# Redesigning a minibinder for a bacterial DUF1822 domain-containing protein

The target is a DUF1822 domain-containing protein from Bacteria: MYNFEIFADYHQFYLMDDEKEPNYPSDVTELDCSNMAMVAPYIVAVYTARNMTVPVTIRINNIDPGANLDEWDHVVECSVDVPSGRLVVIGCTDYLPDAQRLEMQPGVYQVRLCYGNLDTLSDDDLDGDDYYVIDLWLGQMQELKVLKQWQNAPYVS
The starting minibinder, which is the first template: MDEEFLEAVEERIREYQRMLDDLARLAKDENLSKKERKKYAWLFELKHYEFLRYLEEVRKEIYRRLFGEDEDR

Here is the predicted structure of the unmutated complex.
């Protein structure tokens, strides 16, 4: 279990392979905002409720640890290919050489992004108790899907 | 320098600038609800960073064309 304090500048941080060239997700839409995540080859962009430093927990598991959806405000599943066996955890404006690398078995990982306390934000969205827990386990590539949608998100009609 | 390349870059830059200007205007439009303005502000932030990434890719490509040397990508 790894705990981070990540400056989510521009409302985002990344999980990406250490060796493949970054192929940052592009052509972002309102749907991607409501999904609070976007994927591309070898990278997951996690979109955060605050454009501030946020607590992030990453767990690397042998098998699917399961999740109780009632505990979370928002839950997304996707996948990321980590052929280097090193996962970079980085805010989008952080200095890449200084970013932490998590060592893991090389391969494709299923990813579950869990978003907590999203409704604790101040009126200006600068303060809050929002936090992010990410589970990874070996698996196969899958398309991003939202298992639980944050109901009070500004992007949900 | 390839005229078609430069024209494509210029067109893409204008497209980004228009999108960002529209989102910034909507994020401040007092005729919209607070929730709607917040939606456009968040999308503006994501698009703004996307534009900065695009500009960096253009800079790398211009350098490559002028000097024939690859930079970190």
């Amino acid at each position: 279990m790894y705990n981070f304090e990540i400056f989510a500048d521009y409302h985002q941080f990344y999980l990406m392979d250490d060796e493949k060239e970054p192929n940052y997700p592009s052509d972002v839409t309102e749907l991607d905002c409501s999904n609070m995540a976007m994927v591309a080859p070898y990278i997951v962009a996690v979109y955060t409720a605050r454009n501030m430093t946020v607590p992030v927990t990453i767990r690397i598991n042998n098998i699917d640890p399961g999740a109780n959806l009632d505990e979370w405000d928002h839950v997304v599943e996707c996948s990321v290919d980590v052929p280097s066996g090193r996962l970079v955890v980085i805010g989008c404006t952080d200095y890449l050489p200084d970013a932490q690398r998590l060592e893991m078995q090389p391969g494709v990982y299923q990813v579950r992004l869990c978003y907590g306390n999203l409704d604790t934000l101040s009126d200006d969205d600068l303060d809050g108790d929002d936090y992010y827990v990410i589970d990874l386990w070996l698996g196969q590539m899958q398309e991003l899907k939202v298992l639980k949608q944050w109901q009070n998100a500004p992007y949900v009609s | 320098m390839d005229e078609e390349f430069l024209e494509a870059v210029e067109e893409r830059i204008r497209e980004y600038q228009r999108m960002l200007d529209d989102l910034a205007r909507l994020a401040k439009d007092e005729n919209l609800s607070k929730k709607e303005r917040k939606k456009y502000a968040w999308l503006f932030e994501l698009k703004h960073y996307e534009f900065l990434r695009y500009l960096e890719e253009v800079r790398k490509e211009i350098y490559r064309r002028l000097f024939g040397e690859d930079e970190d990508r």

Nobody has made or tested any binder described here; the structures and the effects on binding are all computed predictions.

1. It is lysine 34 to arginine whose predicted consequences for binding are reported here: binding holds. Residue 34 sits on the binder's second helix, at the margin of the interface, where the lysine only grazes the target's Asp123. The arginine does the same. Both side chains are positively charged, so the swap probably offers the acidic Asp123 little that is new. The template stays as it is.

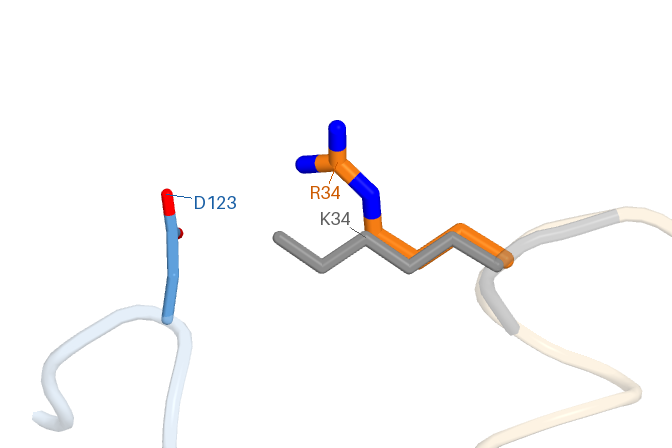
Lysine 34 to arginine beside the target's Asp123, with the old side chain in gray, the new one in orange and the target in blue. Each close-up shows one of several predicted models, with close polar atoms joined by dashes; the description keeps to bonds found in a majority of the models.

2. As far as binding the target goes, tyrosine 49 to methionine is predicted to be beneficial. In the template, Tyr49 on helix 2 lies against the target's Tyr10 and Cys92 and hydrogen-bonds to the backbone of Cys92. Met49 keeps the packing and gives up the hydrogen bond. Nearby, the binder's Arg53 now packs on and hydrogen-bonds to Tyr14 and also bonds to the Cys92 backbone, while Lys39 loses its salt bridge to Glu30. A plausible reading is that a flexible, nonpolar side chain suits this patch, with Arg53 making up for the lost polar contact. This variant becomes the template.

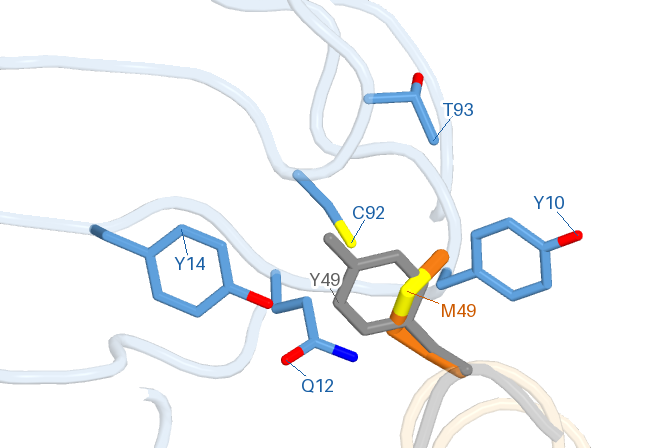
Tyrosine 49 to methionine, with the target's Tyr10, Gln12, Tyr14, Cys92 and Thr93.

3. Let's talk about glutamate 45 to aspartate together with glutamate 57 to glycine. The pair isn't expected to change binding to the target. Both positions are on helix 2. Glu45 packs against the target's Tyr10 and His11; Asp45 does too, and adds a hydrogen bond to Asn51. Glu57 sits near the target's Glu21, an unfavorable pairing of like charges, and Gly57 makes no steady contact at all. Either effect may simply be small, and the pair can't tell us which matters. The template is unchanged.

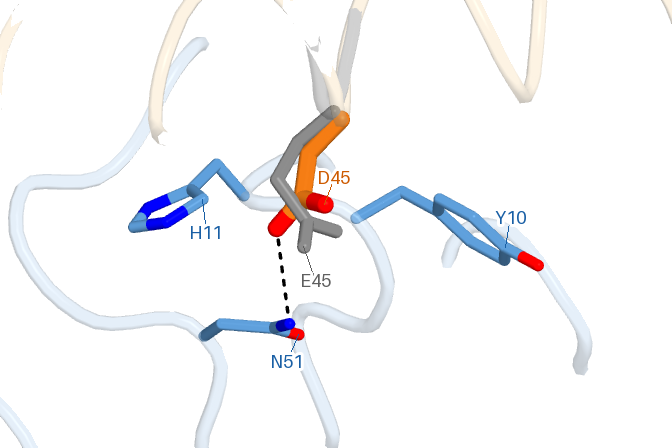
Glutamate 45 to aspartate, with the target's Tyr10, His11 and Asn51.

4. The next variant combines glutamate 45 to aspartate with glutamate 50 to proline; set against the template, it is predicted to underperform badly. Asp45 keeps the packing on Tyr10 and His11. At position 50, the glutamate hydrogen-bonds to the backbone of the target's Asp27 and Val28 and touches Ser26; the proline retains only Ser26. The binder's Trp42 also shifts, losing His11's hydrogen bond and its packing on Cys33 and Tyr47. Proline is a poor fit inside a helix and can't replace the carboxylate's hydrogen bonds, so it is the likelier culprit, though the two mutations are not separated here. The template stays.

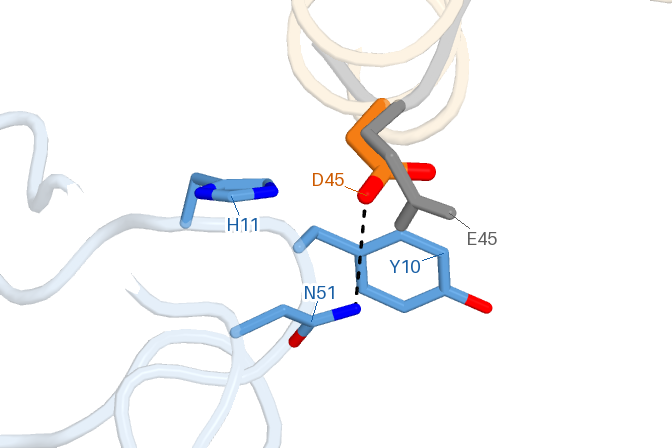
Glutamate 45 to aspartate, with the target's Tyr10, His11 and Asn51.

5. If leucine 52 to glutamine is applied to the binder, predicted binding will go down. This helix 2 residue has only a marginal contact with the target's Tyr10, before and after. Trp42 trades Cys33 for Met36, a modest rearrangement. The interface contacts don't really account for the loss; perhaps Leu52 matters more as a nonpolar side chain within the binder itself. The mutation is not carried forward.

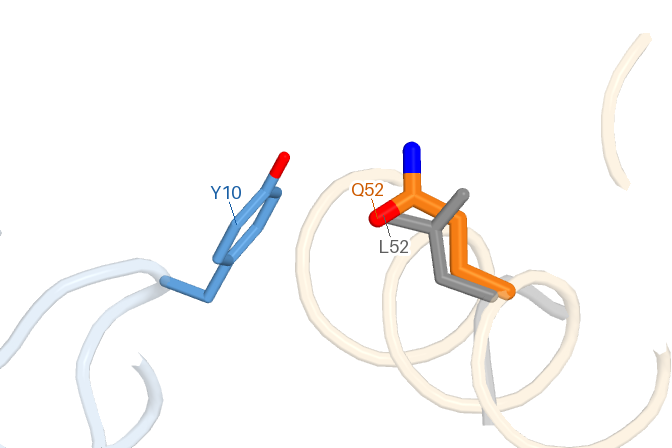
Leucine 52 to glutamine beside the target's Tyr10.

6. With arginine 53 to tryptophan in place, the binder is predicted to match the template. Arg53, near the end of the helix 2 contact surface, hydrogen-bonds to the target's Tyr14, packs on Tyr14 and Tyr24, and bonds to the backbone of Cys92. Trp53 keeps the Tyr14 bond and both tyrosine contacts, and swaps the backbone bond for packing on Cys92. The broad aromatic surface may simply compensate for the lost polar contact. The template keeps its arginine.

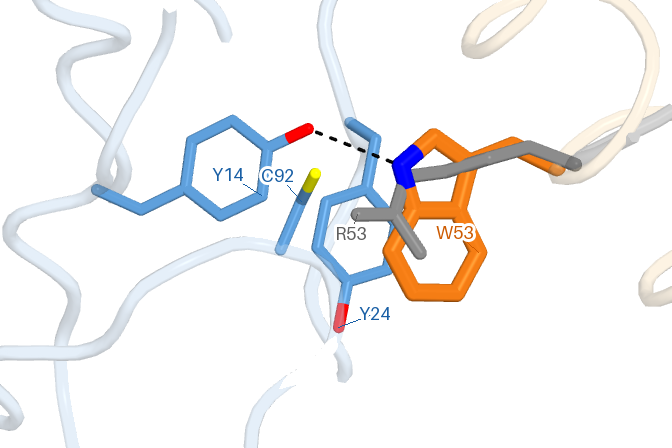
Arginine 53 to tryptophan, with the target's Tyr14, Tyr24 and Cys92.

7. It is arginine 53 to glutamine whose modelled consequences for binding are reported here: binding improves. Gln53 retains the hydrogen bond to the target's Tyr14 and the packing on Tyr24, but drops the packing on Tyr14 and the bond to the Cys92 backbone. That is fewer contacts, not more, so the contact picture doesn't explain the gain. One possibility is that a smaller, uncharged polar side chain keeps the useful hydrogen bond at less cost. The glutamine enters the template.

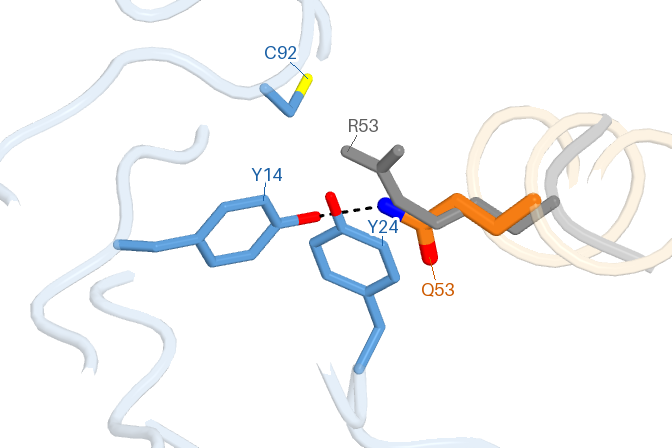
Arginine 53 to glutamine, with the target's Tyr14, Tyr24 and Cys92.

8. As far as binding the target goes, tyrosine 40 to histidine plus leucine 43 to phenylalanine is predicted to be beneficial. Both sit on helix 2. Tyr40 makes only glancing contact with the target's Tyr155, whereas His40 packs on it and hydrogen-bonds to it. Leu43 packs on Cys33; Phe43 reaches Val28, Thr29, Glu30, Cys33 and Tyr155. Lys35 also gains a hydrogen bond to Asn152, while Leu46 and Lys47 let go of Val28. The larger aromatic ring at 43 probably covers more of the surface, but the credit belongs to the pair. Both mutations join the template.

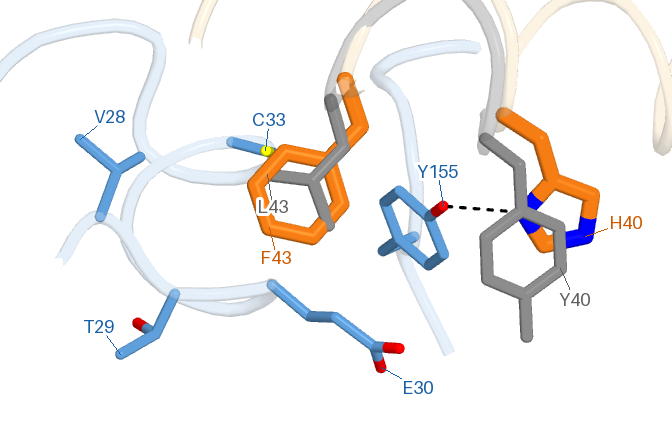
Leucine 43 to phenylalanine and tyrosine 40 to histidine, with the target's Val28, Thr29, Glu30, Cys33 and Tyr155.

9. Let's talk about glutamate 45 to aspartate, now on its own. It isn't expected to change binding to the target. Both side chains pack on the target's Tyr10 and His11, and the binder's Leu46 picks up Val28. Aspartate carries the same charge on a shorter side chain, which probably explains why so little happens. The template keeps Glu45.

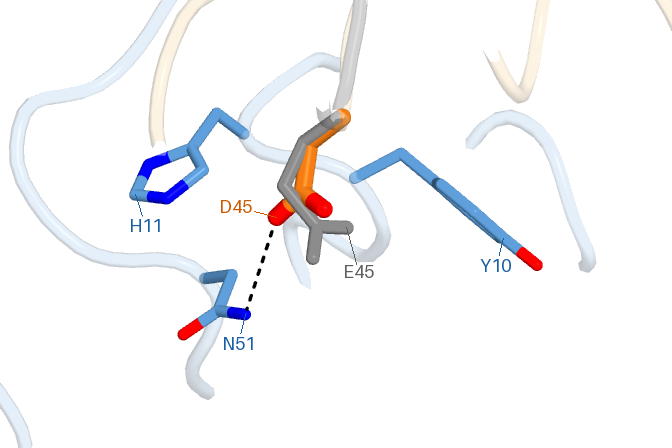
Glutamate 45 to aspartate, with the target's Tyr10, His11 and Asn51.

10. Here the variant is lysine 39 to arginine; set against the template, it is predicted to perform equally well. Lys39, on helix 2, packs on the target's Pro154 and Tyr155, and Arg39 touches the same two residues. Both are long, positively charged side chains, so they are probably interchangeable here. Lys39 stays in the template.

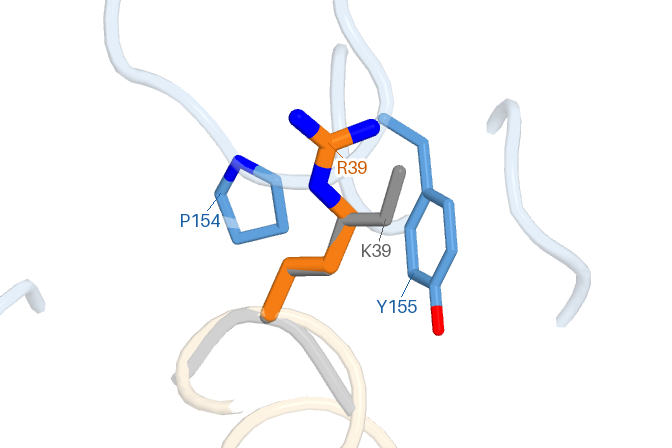
Lysine 39 to arginine, with the target's Pro154 and Tyr155.

11. If tryptophan 42 to histidine is applied to the binder, predicted binding will stay flat. Trp42 is in the middle of the helix 2 interface: it packs on the target's His11, Cys33, Tyr47 and Pro154, and hydrogen-bonds to His11 and to the backbone of Thr48. His42 keeps the packing on His11, Cys33 and Pro154 but loses Tyr47 and both hydrogen bonds. Leu46 gains Val28. On contacts alone one would expect a penalty, and the model doesn't show why there is none. The tryptophan remains.

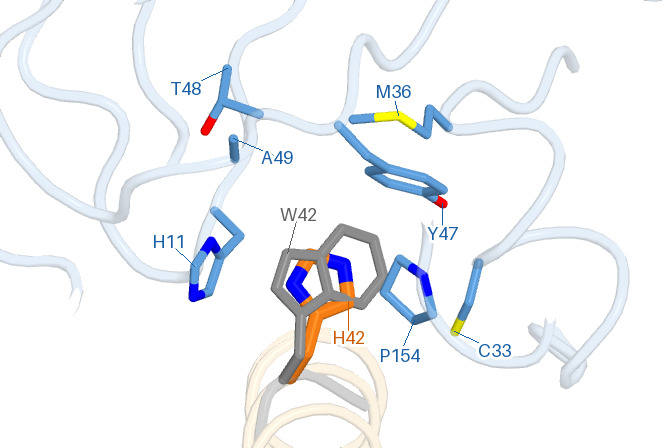
Tryptophan 42 to histidine, with the target's His11, Cys33, Met36, Tyr47, Thr48, Ala49 and Pro154.

12. With lysine 60 to alanine in place, the binder is predicted to match the template. Lys60, far along helix 2, forms a salt bridge with the target's Glu21; Ala60 makes no steady contact. The inference is that this salt bridge contributes little to the predicted binding. The lysine is retained.

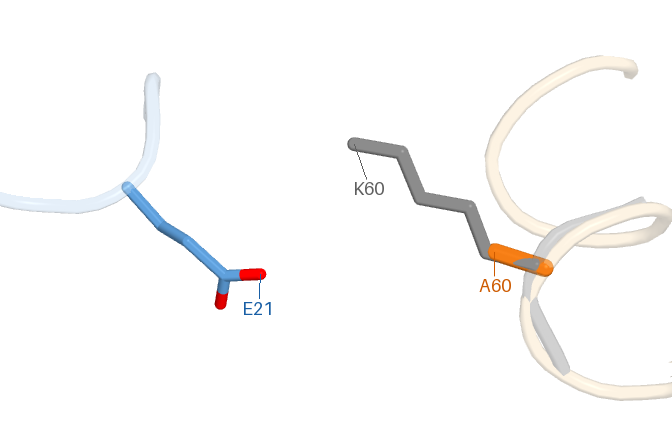
Lysine 60 to alanine beside the target's Glu21.

13. It is leucine 46 to isoleucine with leucine 52 to valine whose computed consequences for binding are reported here: binding holds. Leu46 packs on the target's Tyr47, and Ile46 adds His11 and Val28. Leu52's faint contact with Tyr10 disappears with valine. All four side chains are nonpolar, which may be what both sites chiefly need, although a pair could hide opposing effects. The template is unchanged.

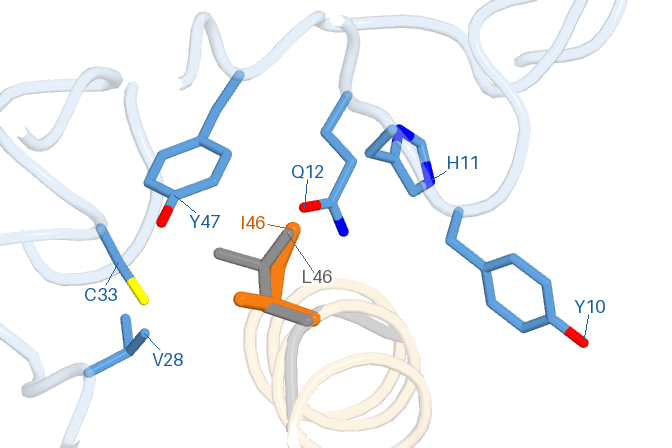
Leucine 46 to isoleucine, with the target's Tyr10, His11, Gln12, Val28, Cys33 and Tyr47.

14. As far as binding the target goes, lysine 60 to arginine is predicted to be neutral. The arginine makes the same salt bridge to the target's Glu21 as the lysine does. The charge is conserved, so little change is no surprise. Lys60 stays.

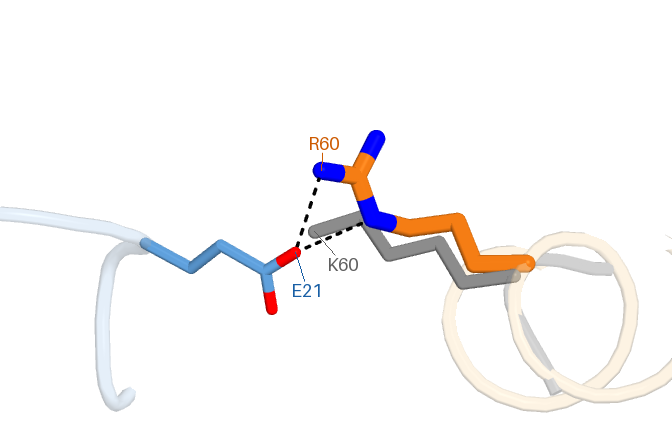
Lysine 60 to arginine beside the target's Glu21.

15. Let's talk about leucine 52 to isoleucine. It isn't expected to change binding to the target. Both residues only brush the target's Tyr10, and both are nonpolar and similar in size, which likely makes them equivalent here. The template keeps its leucine.

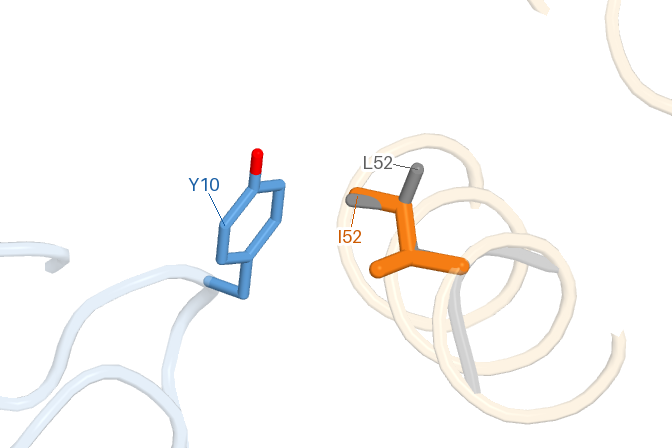
Leucine 52 to isoleucine beside the target's Tyr10.

16. This variant pairs histidine 40 to phenylalanine with glutamate 45 to methionine; set against the template, it is predicted to underperform. Phe40 still packs on the target's Tyr155 but loses the hydrogen bond that His40 makes to it. Met45 keeps the packing on Tyr10 and His11 without the negative charge. Phe43 also loses its contact with Glu30. Lost polarity is a reasonable suspect, but the pair doesn't show at which position. Neither mutation is kept.

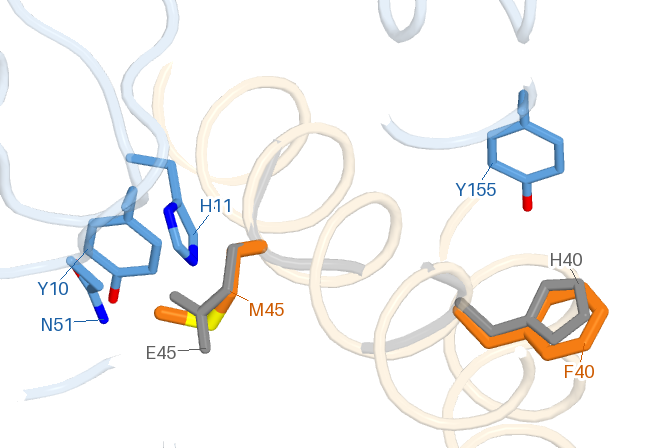
Glutamate 45 to methionine and histidine 40 to phenylalanine, with the target's Tyr10, His11, Asn51 and Tyr155.

17. If leucine 23 to proline is applied to the binder, predicted binding will go down. Leu23 is on helix 1 and only skims the target's Tyr155; Pro23 makes no steady contact. Phe43 loses Glu30, while Leu46 gains Val28. So little contact is at stake that the damage probably comes from proline disturbing the helix. The template keeps Leu23.

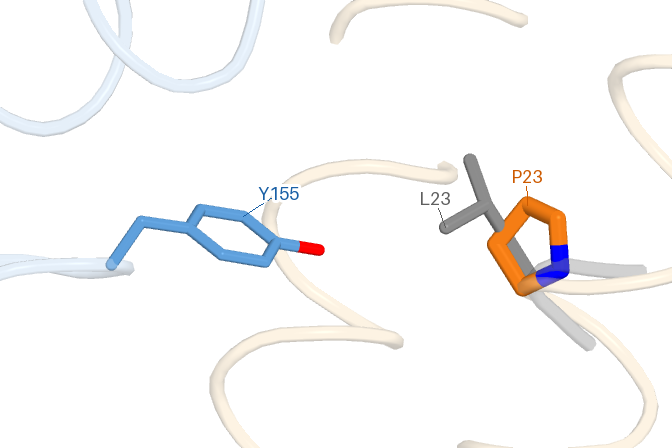
Leucine 23 to proline beside the target's Tyr155.

18. With glutamate 50 to tyrosine in place, the binder is predicted to fall far short of the template. Glu50 hydrogen-bonds to the backbone of the target's Asp27 and Val28 and packs on Ser26, despite the like charge of Asp27 nearby. Tyr50 instead hydrogen-bonds to Gln12 and Tyr47 and packs on Pro25, Val28 and Tyr47. Around it, Arg12 loses its salt bridge to Asp27, Lys38 its packing on Asp125, and His48 its packing on Tyr10. The bulky ring makes contacts of its own, but probably at the expense of its neighbors'. Glu50 stays.

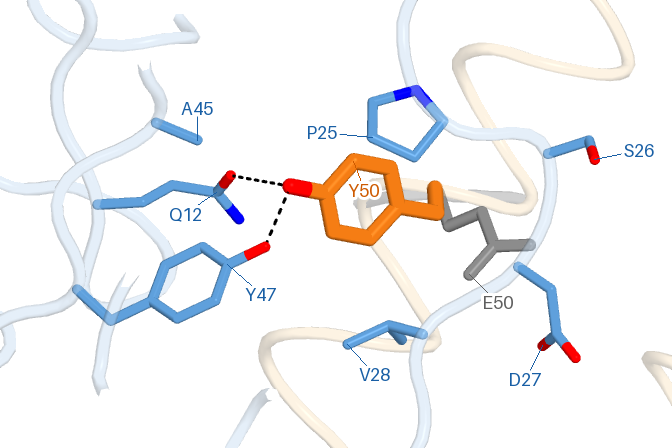
Glutamate 50 to tyrosine, with the target's Gln12, Pro25, Ser26, Asp27, Val28, Ala45 and Tyr47.

19. It is lysine 47 to arginine whose predicted consequences for binding are reported here: binding holds. Both side chains hydrogen-bond to the backbone of the target's Val28, and Phe43 loses its contact with Glu30. With charge and hydrogen bond preserved, the two are probably equivalent. The template keeps Lys47.

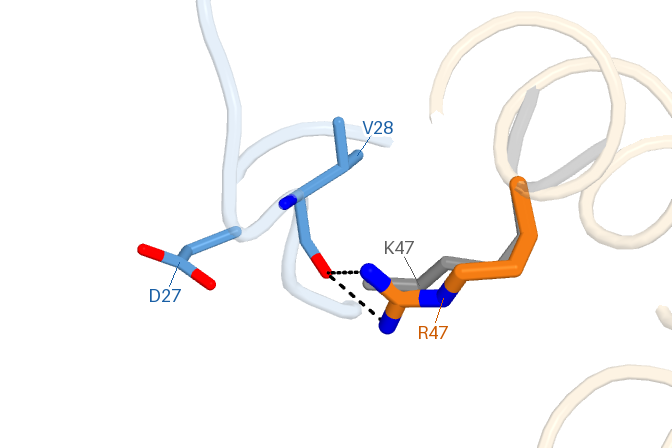
Lysine 47 to arginine, with the target's Asp27 and Val28.

The overall best is therefore the template set by the eighth variant, carrying His40, Phe43, Met49 and Gln53; it is predicted to bind far better than the starting design: MDEEFLEAVEERIREYQRMLDDLARLAKDENLSKKERKKHAWFFELKHMEFLQYLEEVRKEIYRRLFGEDEDR

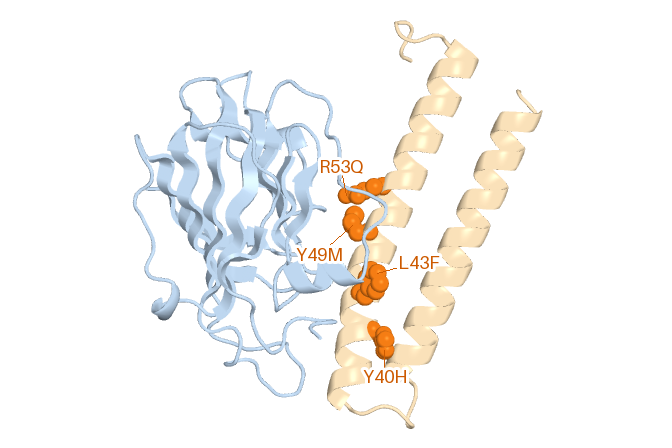
The whole final complex, target in pale blue and binder in pale orange, with the side chains that differ from the start shown as orange spheres.

What does this target want from a binder? The predictions favor a second helix that lays a mostly nonpolar, partly aromatic face on the target, with polar groups placed around it. Position 49 favors methionine over tyrosine against Tyr10 and Cys92. Positions 40 and 43 do well as histidine and phenylalanine, near Tyr155 and Cys33, though they were only tried together. Position 53 favors glutamine, which keeps a hydrogen bond to Tyr14; arginine and tryptophan look equal to each other and weaker.

The clearest demand is glutamate at position 50, bonded to the backbone of Asp27 and Val28. Tyrosine there is predicted to be very costly, and so is proline, although that came with a second mutation. Position 45 accepts aspartate as well as glutamate; methionine is doubtful, having been tried only beside a change at 40. Position 42 carries many contacts, yet histidine is predicted to serve as well as tryptophan.

Position 52 should stay nonpolar, and isoleucine looks acceptable at 46. Lysine and arginine appear interchangeable at 34, 39, 47 and 60, and at 60 even alanine is tolerated. The salt bridges from Arg12 to Asp27 and from Lys38 to Asp125 are worth keeping as a precaution, since neither binder residue was itself mutated. Above all, the predictions advise against proline within the helices and against bulk at position 50.